The target is an MPN domain-containing protein from Chloroflexota.

Target sequence: MVQIKQEFVDDMVAHAKADLPNECCGILAGPSGQVGKVYRMSNVEASPFRFSMDPVELGRVDAEAGDNGWDLQVIYHSHTGSEAYPSDTDVRIAGGTAALWPDVRYVLVSLMDMDNPVVRIFQIADGAVIEEPLEVV

Starting minibinder sequence: MSKMARNLKASIEKALDTDEEFVDLVEKFIELGPLMAIFFFLMVLQDPDLRERVRSRPRPRAAVERLREAAQ

Folding the sequences together gives this model.
């Protein structure tokens, strides 16, 4: 389970709003089960329906996190017009990113209701989606 | 070798258990985008053991060619 301070949840939501009409994406890195920093990443698709990340940016984040003794704990992205639940495409993408970070959690930020953003966290493994409680601290 | 690169190498090695697993992993990286496709392609190209294991099998070899094309 990953504990996330409110300030980082707020940062992900702010990032999602700032990138509209496009989906945003990013990384939460920290000690095991915790988050110490939000890395807002470029969505190289620049699309309201899809996201993709740059392995050079990912490599820099991985290296910086490693310098702190941290790992990547969460990959997050936003949905601009749908609920905070992984799509079939999101599950396929998670299958690929798992080759790089097999233990990472996935956070979805939904802006379907701009006044009431929804944030949910999942494990995605072998095509299976398992929701976890979001532990805000 | 970076942790990200070590993890990818291990995943490729596991996926080579069958042609189907390897082709599936390749397709996932193609879907991740051209930058991710080249990252995978270079991993295979630069590792002699992975290169030989892929080259000796027609379906993995064809998948790596698709990966190369997606990276361009």
């Amino acid at each position: 389970m990953v504990q996330i301070k409110q300030e980082f949840v707020d940062d992900m939501v702010a990032h999602a709003k700032a990138d509209l009409p496009n989906e945003c994406c990013g990384i939460l890195a920290g000690p095991s089960g915790q988050v110490g920093k939000v890395y807002r990443m470029s969505n190289v698709e620049a699309s309201p329906f899809r996201f993709s990340m740059d392995p050079v940016e990912l490599g820099r984040v991985d290296a910086e996190a490693g310098d702190n003794g941290w790992d990547l704990q969460v990959i997050y992205h936003s949905h601009t017009g749908s609920e905070a639940y992984p799509s079939d495409t999101d599950v396929r993408i998670a299958g690929g990113t798992a080759a790089l970070w097999p233990d990472v959690r996935y956070v979805l930020v939904s802006l379907m209701d701009m006044d009431n953003p929804v944030v949910r966290i999942f494990q995605i493994a072998d095509g299976a989606v398992i929701e976890e409680p979001l532990e805000v601290v | 070798m970076s942790k990200m690169a070590r993890n990818l190498k291990a995943s490729i090695e596991k996926a080579l258990d069958t042609d189907e697993e390897f082709v599936d992993l390749v397709e996932k990286f193609i879907e991740l985008g051209p930058l991710m496709a080249i990252f995978f392609f270079l991993m295979v190209l630069q590792d002699p053991d992975l290169r030989e294991r892929v080259r000796s099998r027609p379906r993995p070899r064809a998948a790596v060619e698709r990966l190369r094309e997606a990276a361009q």

All structures and binding outcomes described here are computed predictions, not measurements.

## Variant 1: Gly33Asp

The starting design is the first template, and its loop residue Gly33 just grazes target Ser52. With Gly33Asp, predicted binding weakens. The variant has no reliable bound pose to inspect, but the loop may need glycine's small size or backbone freedom.

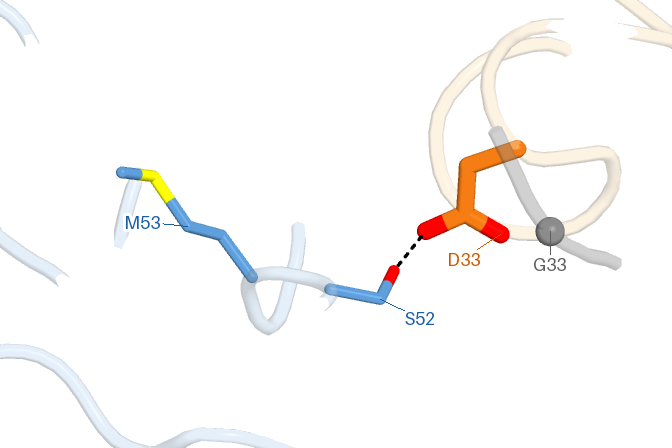
Gly33Asp near target Ser52 and Met53, with the old side chain gray, the new one orange and target residues blue. Dashes in these pictures mark polar contacts in a single prediction; the text goes by what most predictions agree on, which may be fewer bonds.

## Variant 2: Met4Phe/Glu31Asp

Binder Met4 rests against target Asp62, Leu100 and Trp101, while binder Glu31 forms a salt bridge with target Arg92. If Met4Phe/Glu31Asp goes ahead, the template is expected to remain by far the better binder. The model cannot place this variant with confidence. A rigid ring might fit poorly, or a shorter acid might lose reach, but the two effects cannot be separated here.

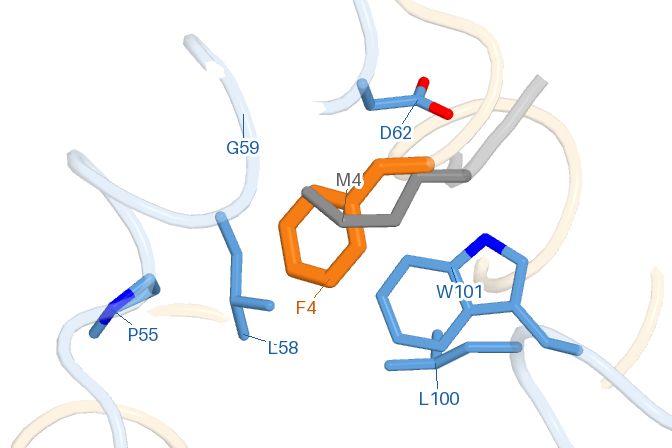
Met4Phe among target Pro55, Leu58, Gly59, Asp62, Leu100 and Trp101.

## Variant 3: Lys3Met/Asn7Trp

Binder Lys3 pairs with the charge of target Asp71, and binder Asn7 lies against target Leu100, hydrogen-bonding to its backbone. What happens to predicted binding with Lys3Met/Asn7Trp is that it drops sharply. No dependable pose emerges. Losing the charge and exchanging a small amide for a bulky ring could both contribute.

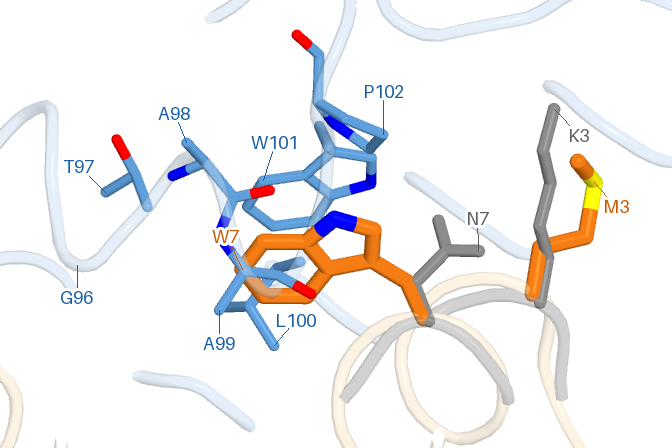
Lys3Met/Asn7Trp laid onto the template's pose, beside target residues Gly96 through Pro102.

## Variant 4: Lys28Ser

Binder Lys28, in helix 2, lies across target Gly95 and Gly96. By the model's reckoning, the Lys28Ser variant is a stronger binder than the template. Serine keeps the Gly95 contact and hydrogen-bonds to the backbone of target Arg92. Binder Met4 also gains target Gly59, and binder Leu32 gains target Thr97, suggesting that the shorter side chain lets the surfaces settle closer. This variant becomes the template.

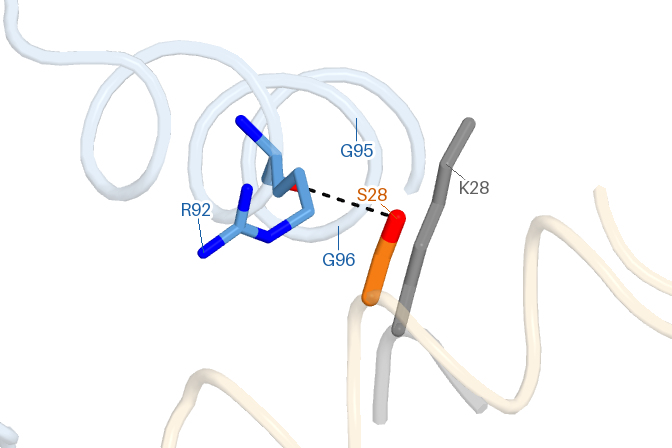
Lys28Ser beside target Arg92, Gly95 and Gly96.

## Variant 5: Met4Leu

Binder Met4 now nestles among target Pro55, Leu58, Gly59, Leu100 and Trp101, with its backbone hydrogen-bonded to target Asp62. Here is the prediction for Met4Leu: binding is far down. Leucine touches only Asp62 and Trp101, and binder Leu32, Leu35 and Phe39 lose contacts too. Although also hydrophobic, branched leucine probably cannot reach as far into this pocket as flexible methionine.

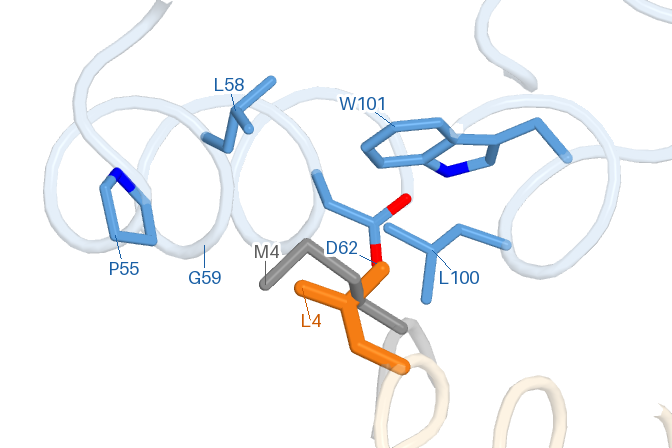
Met4Leu with target Pro55, Leu58, Gly59, Asp62, Leu100 and Trp101.

## Variant 6: Leu32Met/Phe39Tyr

Binder Leu32 contacts target Ile93, Gly96 and Thr97, and its backbone hydrogen-bonds to target Ser52. Binder Phe39 leans on target Pro55. With Leu32Met/Phe39Tyr, modelled binding improves. Methionine keeps all of leucine's partners except Thr97, and tyrosine still meets Pro55. The contacts do not explain the gain, and neither replacement can take sole credit. Both enter the template.

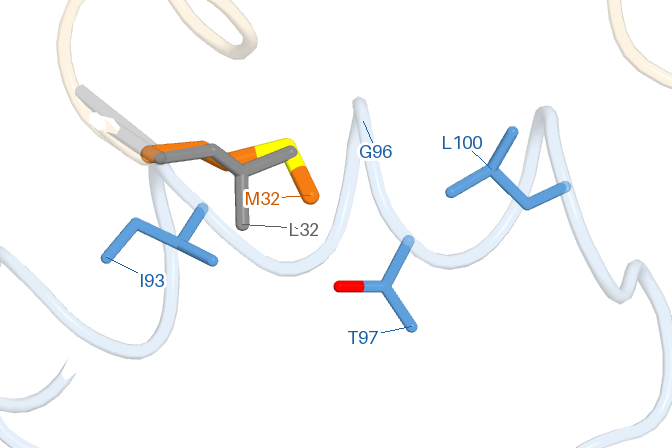
Leu32Met near target Ile93, Gly96, Thr97 and Leu100.

## Variant 7: Leu25Asn/Glu31Asp

Binder Leu25 only brushes target Gly95, Gly96 and Ala99. Binder Glu31 lies along target Thr89, Arg92 and Ile93, keeping its salt bridge and making a backbone hydrogen bond to target Arg50. If Leu25Asn/Glu31Asp is adopted, the template is predicted to outperform it by a wide margin. The variant's placement is uncertain. Leu25 may help support the binder's own fold, though this pair does not isolate its role.

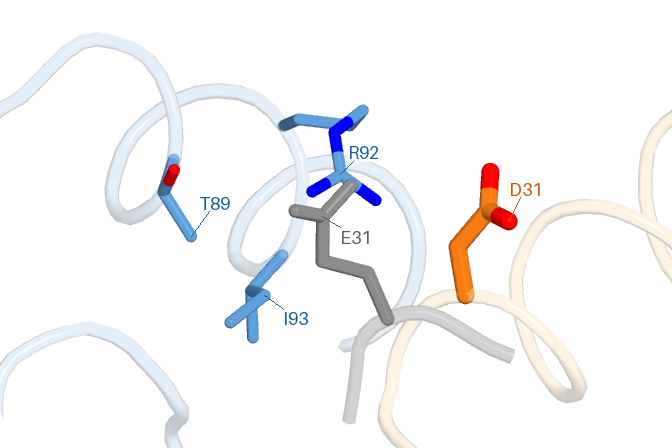
Glu31Asp beside target Thr89, Arg92 and Ile93.

## Variant 8: Asn7Tyr

Binder Asn7 both touches target Leu100 and hydrogen-bonds to its backbone. What Asn7Tyr does to computed binding is lower it. Tyrosine still touches Leu100, but the hydrogen bond is gone. Asparagine's short amide seems to put a donor just where the target backbone can accept it.

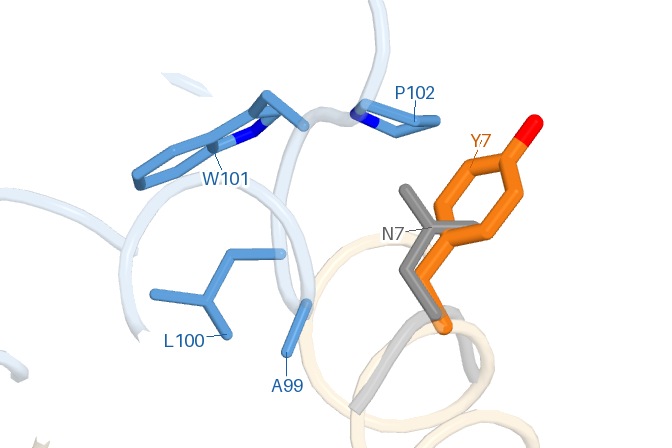
Asn7Tyr near target Ala99, Leu100, Trp101 and Pro102.

## Variant 9: Ile38Leu/Leu45Glu

Binder Ile38 and Leu45, both in helix 3, make no lasting contact with the target. By the model's estimate, the Ile38Leu/Leu45Glu variant binds more strongly than the template. The new residues make no lasting contact either, so the gain is unexplained, although an effect on the binder's own packing or surface is possible. Both replacements are carried forward.

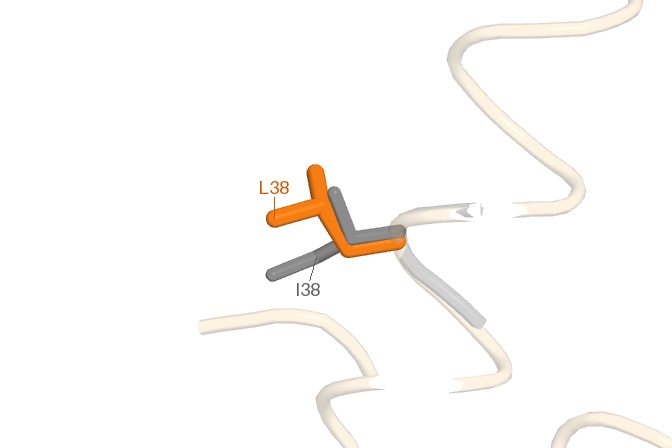
Ile38Leu, with no target residue close enough to be drawn.

## Variant 10: Asn7Glu/Tyr39Phe

Binder Asn7 still hydrogen-bonds to the backbone of target Leu100, and binder Tyr39 sits on target Pro55. The model's call for Asn7Glu/Tyr39Phe is that binding is steeply down. Both new residues touch the same partners, but that hydrogen bond disappears, as does the one between binder Leu8 and target Ala99. Binder Ser28 gains contact with target Gly95. Glutamate is the likelier cause of the drop, since its charged side chain cannot donate a hydrogen bond and earlier templates carry Phe39.

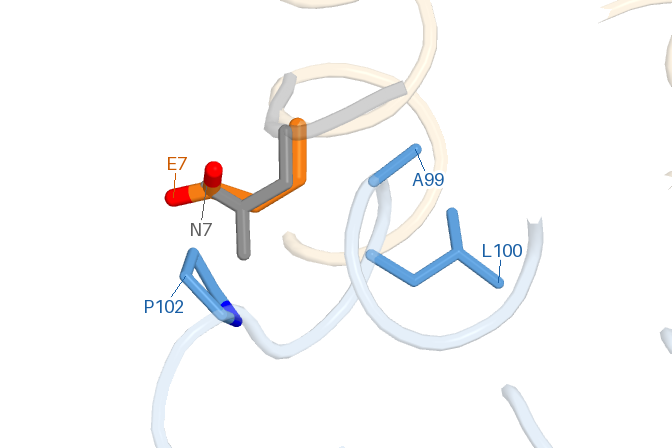
Asn7Glu near target Ala99, Leu100 and Pro102.

## Variant 11: Phe29Asp/Met36Gln

Binder Phe29 covers target Gly96 and Leu100, while binder Met36 covers target Pro55 and Leu58. With Phe29Asp/Met36Gln, predicted binding weakens greatly. No trustworthy pose results. Burying an acid and an amide on this largely nonpolar surface would probably strip them of water with little in return.

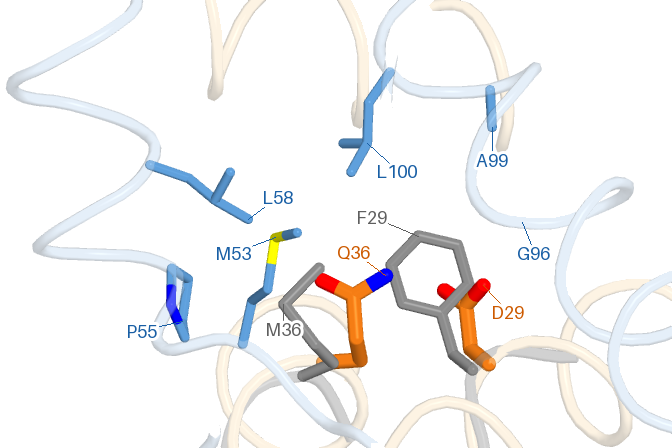
Phe29Asp/Met36Gln laid onto the template's pose, with target Met53, Pro55, Leu58, Gly96, Ala99 and Leu100.

## Variant 12: Glu31Lys/Leu35Phe

Binder Glu31 touches target Thr89 and Ile93 and forms its salt bridge with target Arg92. Binder Leu35 meets target Val44, Asp54 and Pro55. If Glu31Lys/Leu35Phe goes ahead, the template is expected to stay much the stronger binder. Phenylalanine keeps leucine's partners, whereas lysine touches only Arg92, bringing like charges together. Repulsion is the likely explanation, though the ring may contribute.

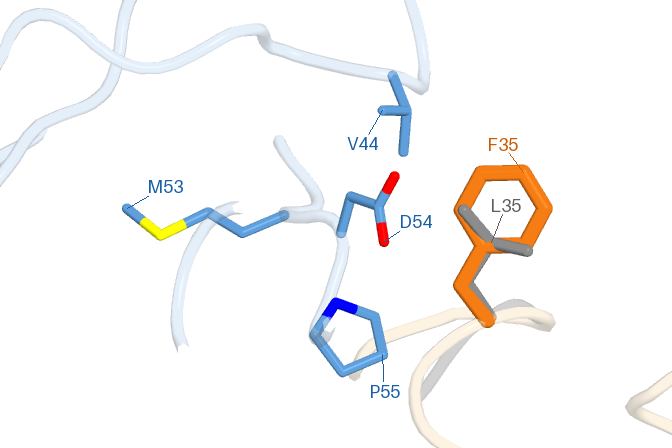
Leu35Phe against target Val44, Met53, Asp54 and Pro55.

## Variant 13: Leu8Asp

Binder Leu8 presses on target Leu100 and shares a backbone-to-backbone hydrogen bond with target Ala99. What happens to modelled binding with Leu8Asp is that it falls a long way. The variant finds no convincing pose. This single replacement suggests that a charge is poorly tolerated beside Leu100, although it could also disturb the binder's fold.

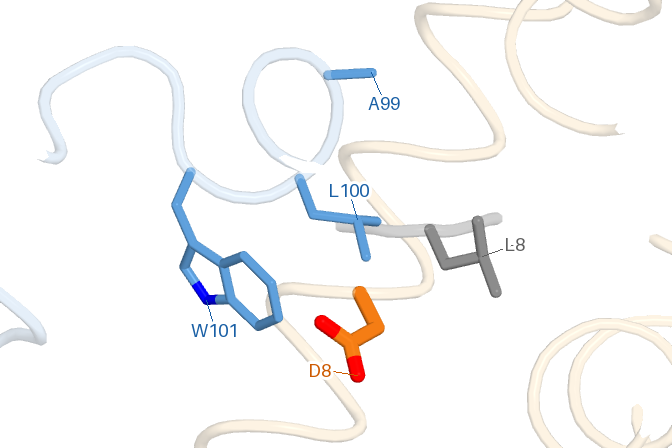
Leu8Asp beside target Ala99, Leu100 and Trp101.

## Variant 14: Ala62Glu

Binder Ala62, in helix 5, has no persistent partner on the target. By the model's reckoning, the Ala62Glu variant is about as good a binder as the template. Glutamate finds no partner either, which probably explains the tolerance, even though binder Glu31 loses touch with target Thr89 and Ile93. The replacement is not kept.

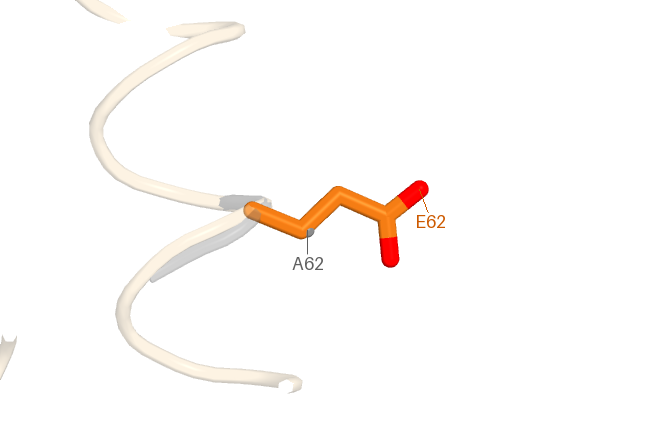
Ala62Glu, with no target residue near enough to appear.

## Variant 15: Met4Thr/Ser11Trp

Binder Met4 fills the pocket running from target Pro55 to Trp101, and binder Ser11 touches target Ala99 and hydrogen-bonds to its backbone. Here is the prediction for Met4Thr/Ser11Trp: binding is down heavily. The complex cannot be modelled with confidence. Threonine may be too short for the pocket, tryptophan too large for serine's place, or both.

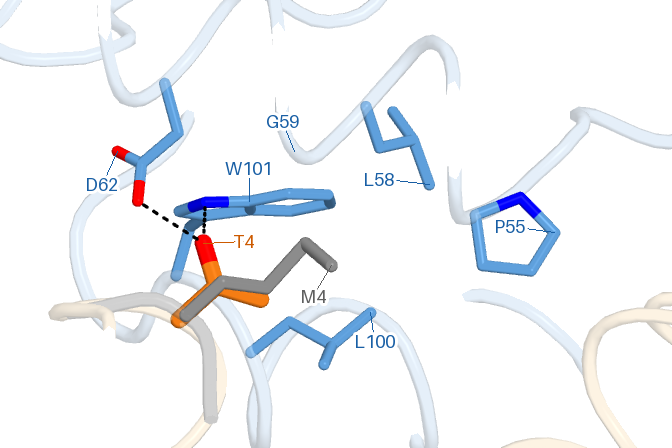
Met4Thr amid target Pro55, Leu58, Gly59, Asp62, Leu100 and Trp101.

## Variant 16: Lys3Arg/Glu31Asp

Binder Lys3 and Glu31 form salt bridges with target Asp71 and Arg92, respectively. With Lys3Arg/Glu31Asp, predicted binding holds roughly steady. Arginine pairs with target Asp62 and Asp71 and hydrogen-bonds to the backbones of target Asp62 and Trp70. Aspartate keeps the Arg92 bridge and makes a backbone hydrogen bond to target Arg50, but gives up target Thr89 and Ile93. Binder Leu8 also loses its hydrogen bond.

Gains and losses may cancel, and the template is unchanged. Since Glu31Asp is tolerated here, its companions in variants 2 and 7 become the stronger suspects for those declines.

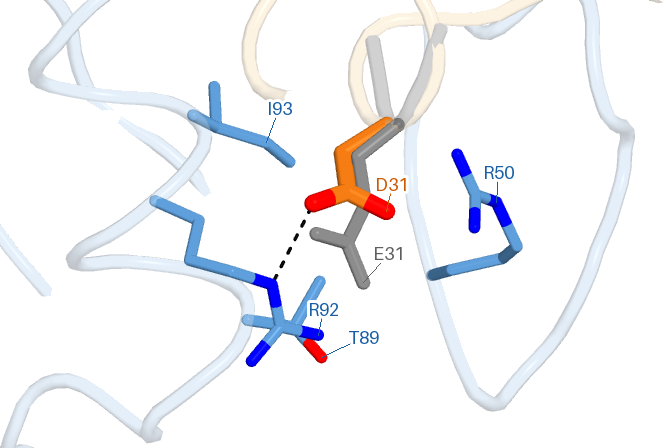
Glu31Asp with target Arg50, Thr89, Arg92 and Ile93.

## Variant 17: Lys3Asn/Phe29Tyr

Binder Lys3 pairs with target Asp71, and binder Phe29 rests on target Gly96 and Leu100. If Lys3Asn/Phe29Tyr is adopted, the template is predicted to remain the better binder. Asparagine loses the salt bridge and only skims target Asp62. Tyrosine hydrogen-bonds to the Gly96 backbone but leaves Leu100, and binder Leu8 loses its bond to target Ala99. The new hydrogen bond apparently does not repay these losses.

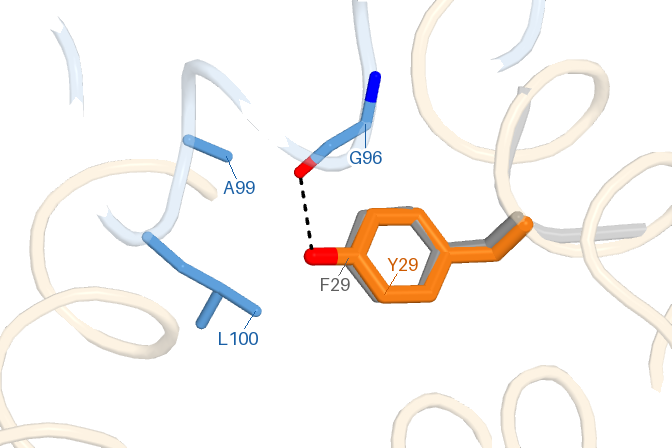
Phe29Tyr near target Gly96, Ala99 and Leu100.

## Variant 18: Met32Gly/Met36Phe

Binder Met32 lies on target Ile93 and Gly96, and binder Met36 on target Pro55 and Leu58. What Met32Gly/Met36Phe does to computed binding is reduce it. Glycine retains only the backbone hydrogen bond to target Ser52, while phenylalanine adds target Met53 and Leu100. Among other shifts, target Asp62 gains a salt bridge with binder Lys3 but loses its hydrogen bond with binder Met4. The larger ring probably cannot make up for the missing side chain.

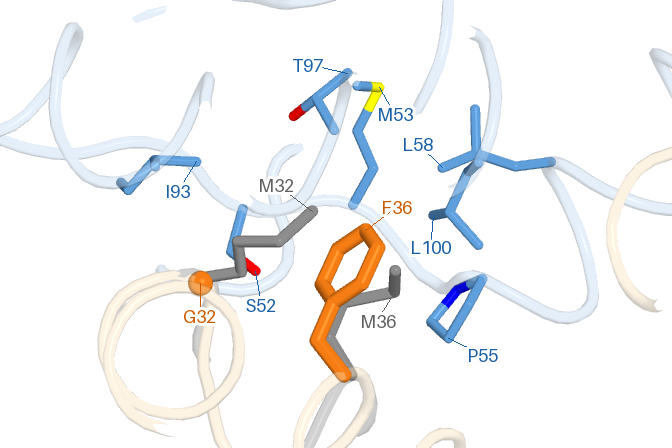
Met32Gly/Met36Phe among target Ser52, Met53, Pro55, Leu58, Ile93 and Leu100.

## Variant 19: Met32Gly/Met36Asn

The same binder methionines change again, Met32 from its place on target Ile93 and Gly96, and Met36 from target Pro55 and Leu58. By the model's estimate, the Met32Gly/Met36Asn variant is a weaker binder than the template. Asparagine keeps Pro55 and hydrogen-bonds to target Ser52 and the backbone of target Met53, but loses Leu58. Glycine again leaves Ile93 and Gly96, a plausible common cause for both declines, though it is never tested alone.

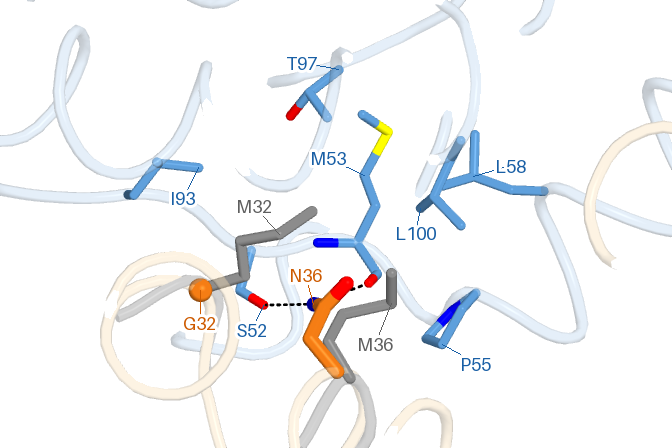
Met32Gly/Met36Asn among target Ser52, Met53, Pro55, Leu58, Ile93 and Leu100.

## The final design

The best design is variant 9, which carries Lys28Ser/Leu32Met/Ile38Leu/Phe39Tyr/Leu45Glu. It is predicted to bind far better than the starting design, and its interface is modelled with confidence.

Final sequence: MSKMARNLKASIEKALDTDEEFVDLVESFIEMGPLMALYFFLMVEQDPDLRERVRSRPRPRAAVERLREAAQ

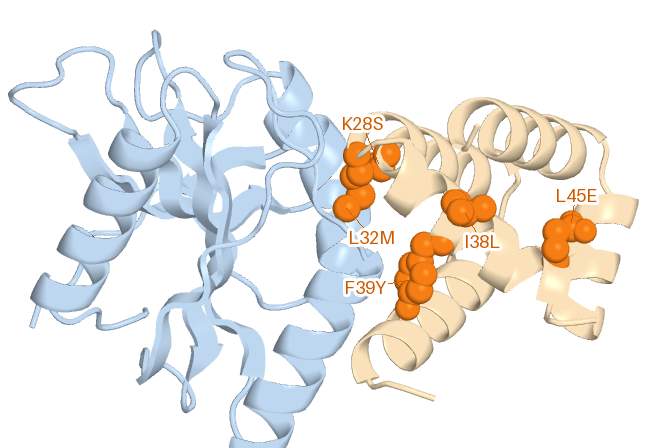
The final complex, with the target pale blue, the binder pale orange and the side chains that differ from the start as orange spheres.

## What this target wants from a binder

The predictions favor nonpolar side chains over target Pro55, Leu58, Ile93, Gly96, Leu100 and Trp101. On the binder, that means a long, flexible methionine at position 4, leucines at 8 and 35, phenylalanine at 29, methionines at 32 and 36, and an aromatic ring at 39. The evidence is most direct at 4 and 8, which are each changed alone.

Around this patch, they favor short polar side chains that hydrogen-bond to the target's backbone: binder Asn7, Ser11 and Ser28 reach target Leu100, Ala99 and Arg92, respectively. They also favor a positive residue at binder position 3 for target Asp71 and a negative one at 31 for target Arg92. Binder Leu38 and Glu45 help as a pair, without steady target contact.

The changes to avoid in the binder are shortening Met4, putting a ring or an acid at 7, and placing aspartate at 8 or at Gly33. Paired replacements also argue, less directly, against an acid at 29, a positive charge at 31 and removing the side chain at 32. In these predictions, a new hydrogen bond is no assurance of a gain when nonpolar packing is lost along with it.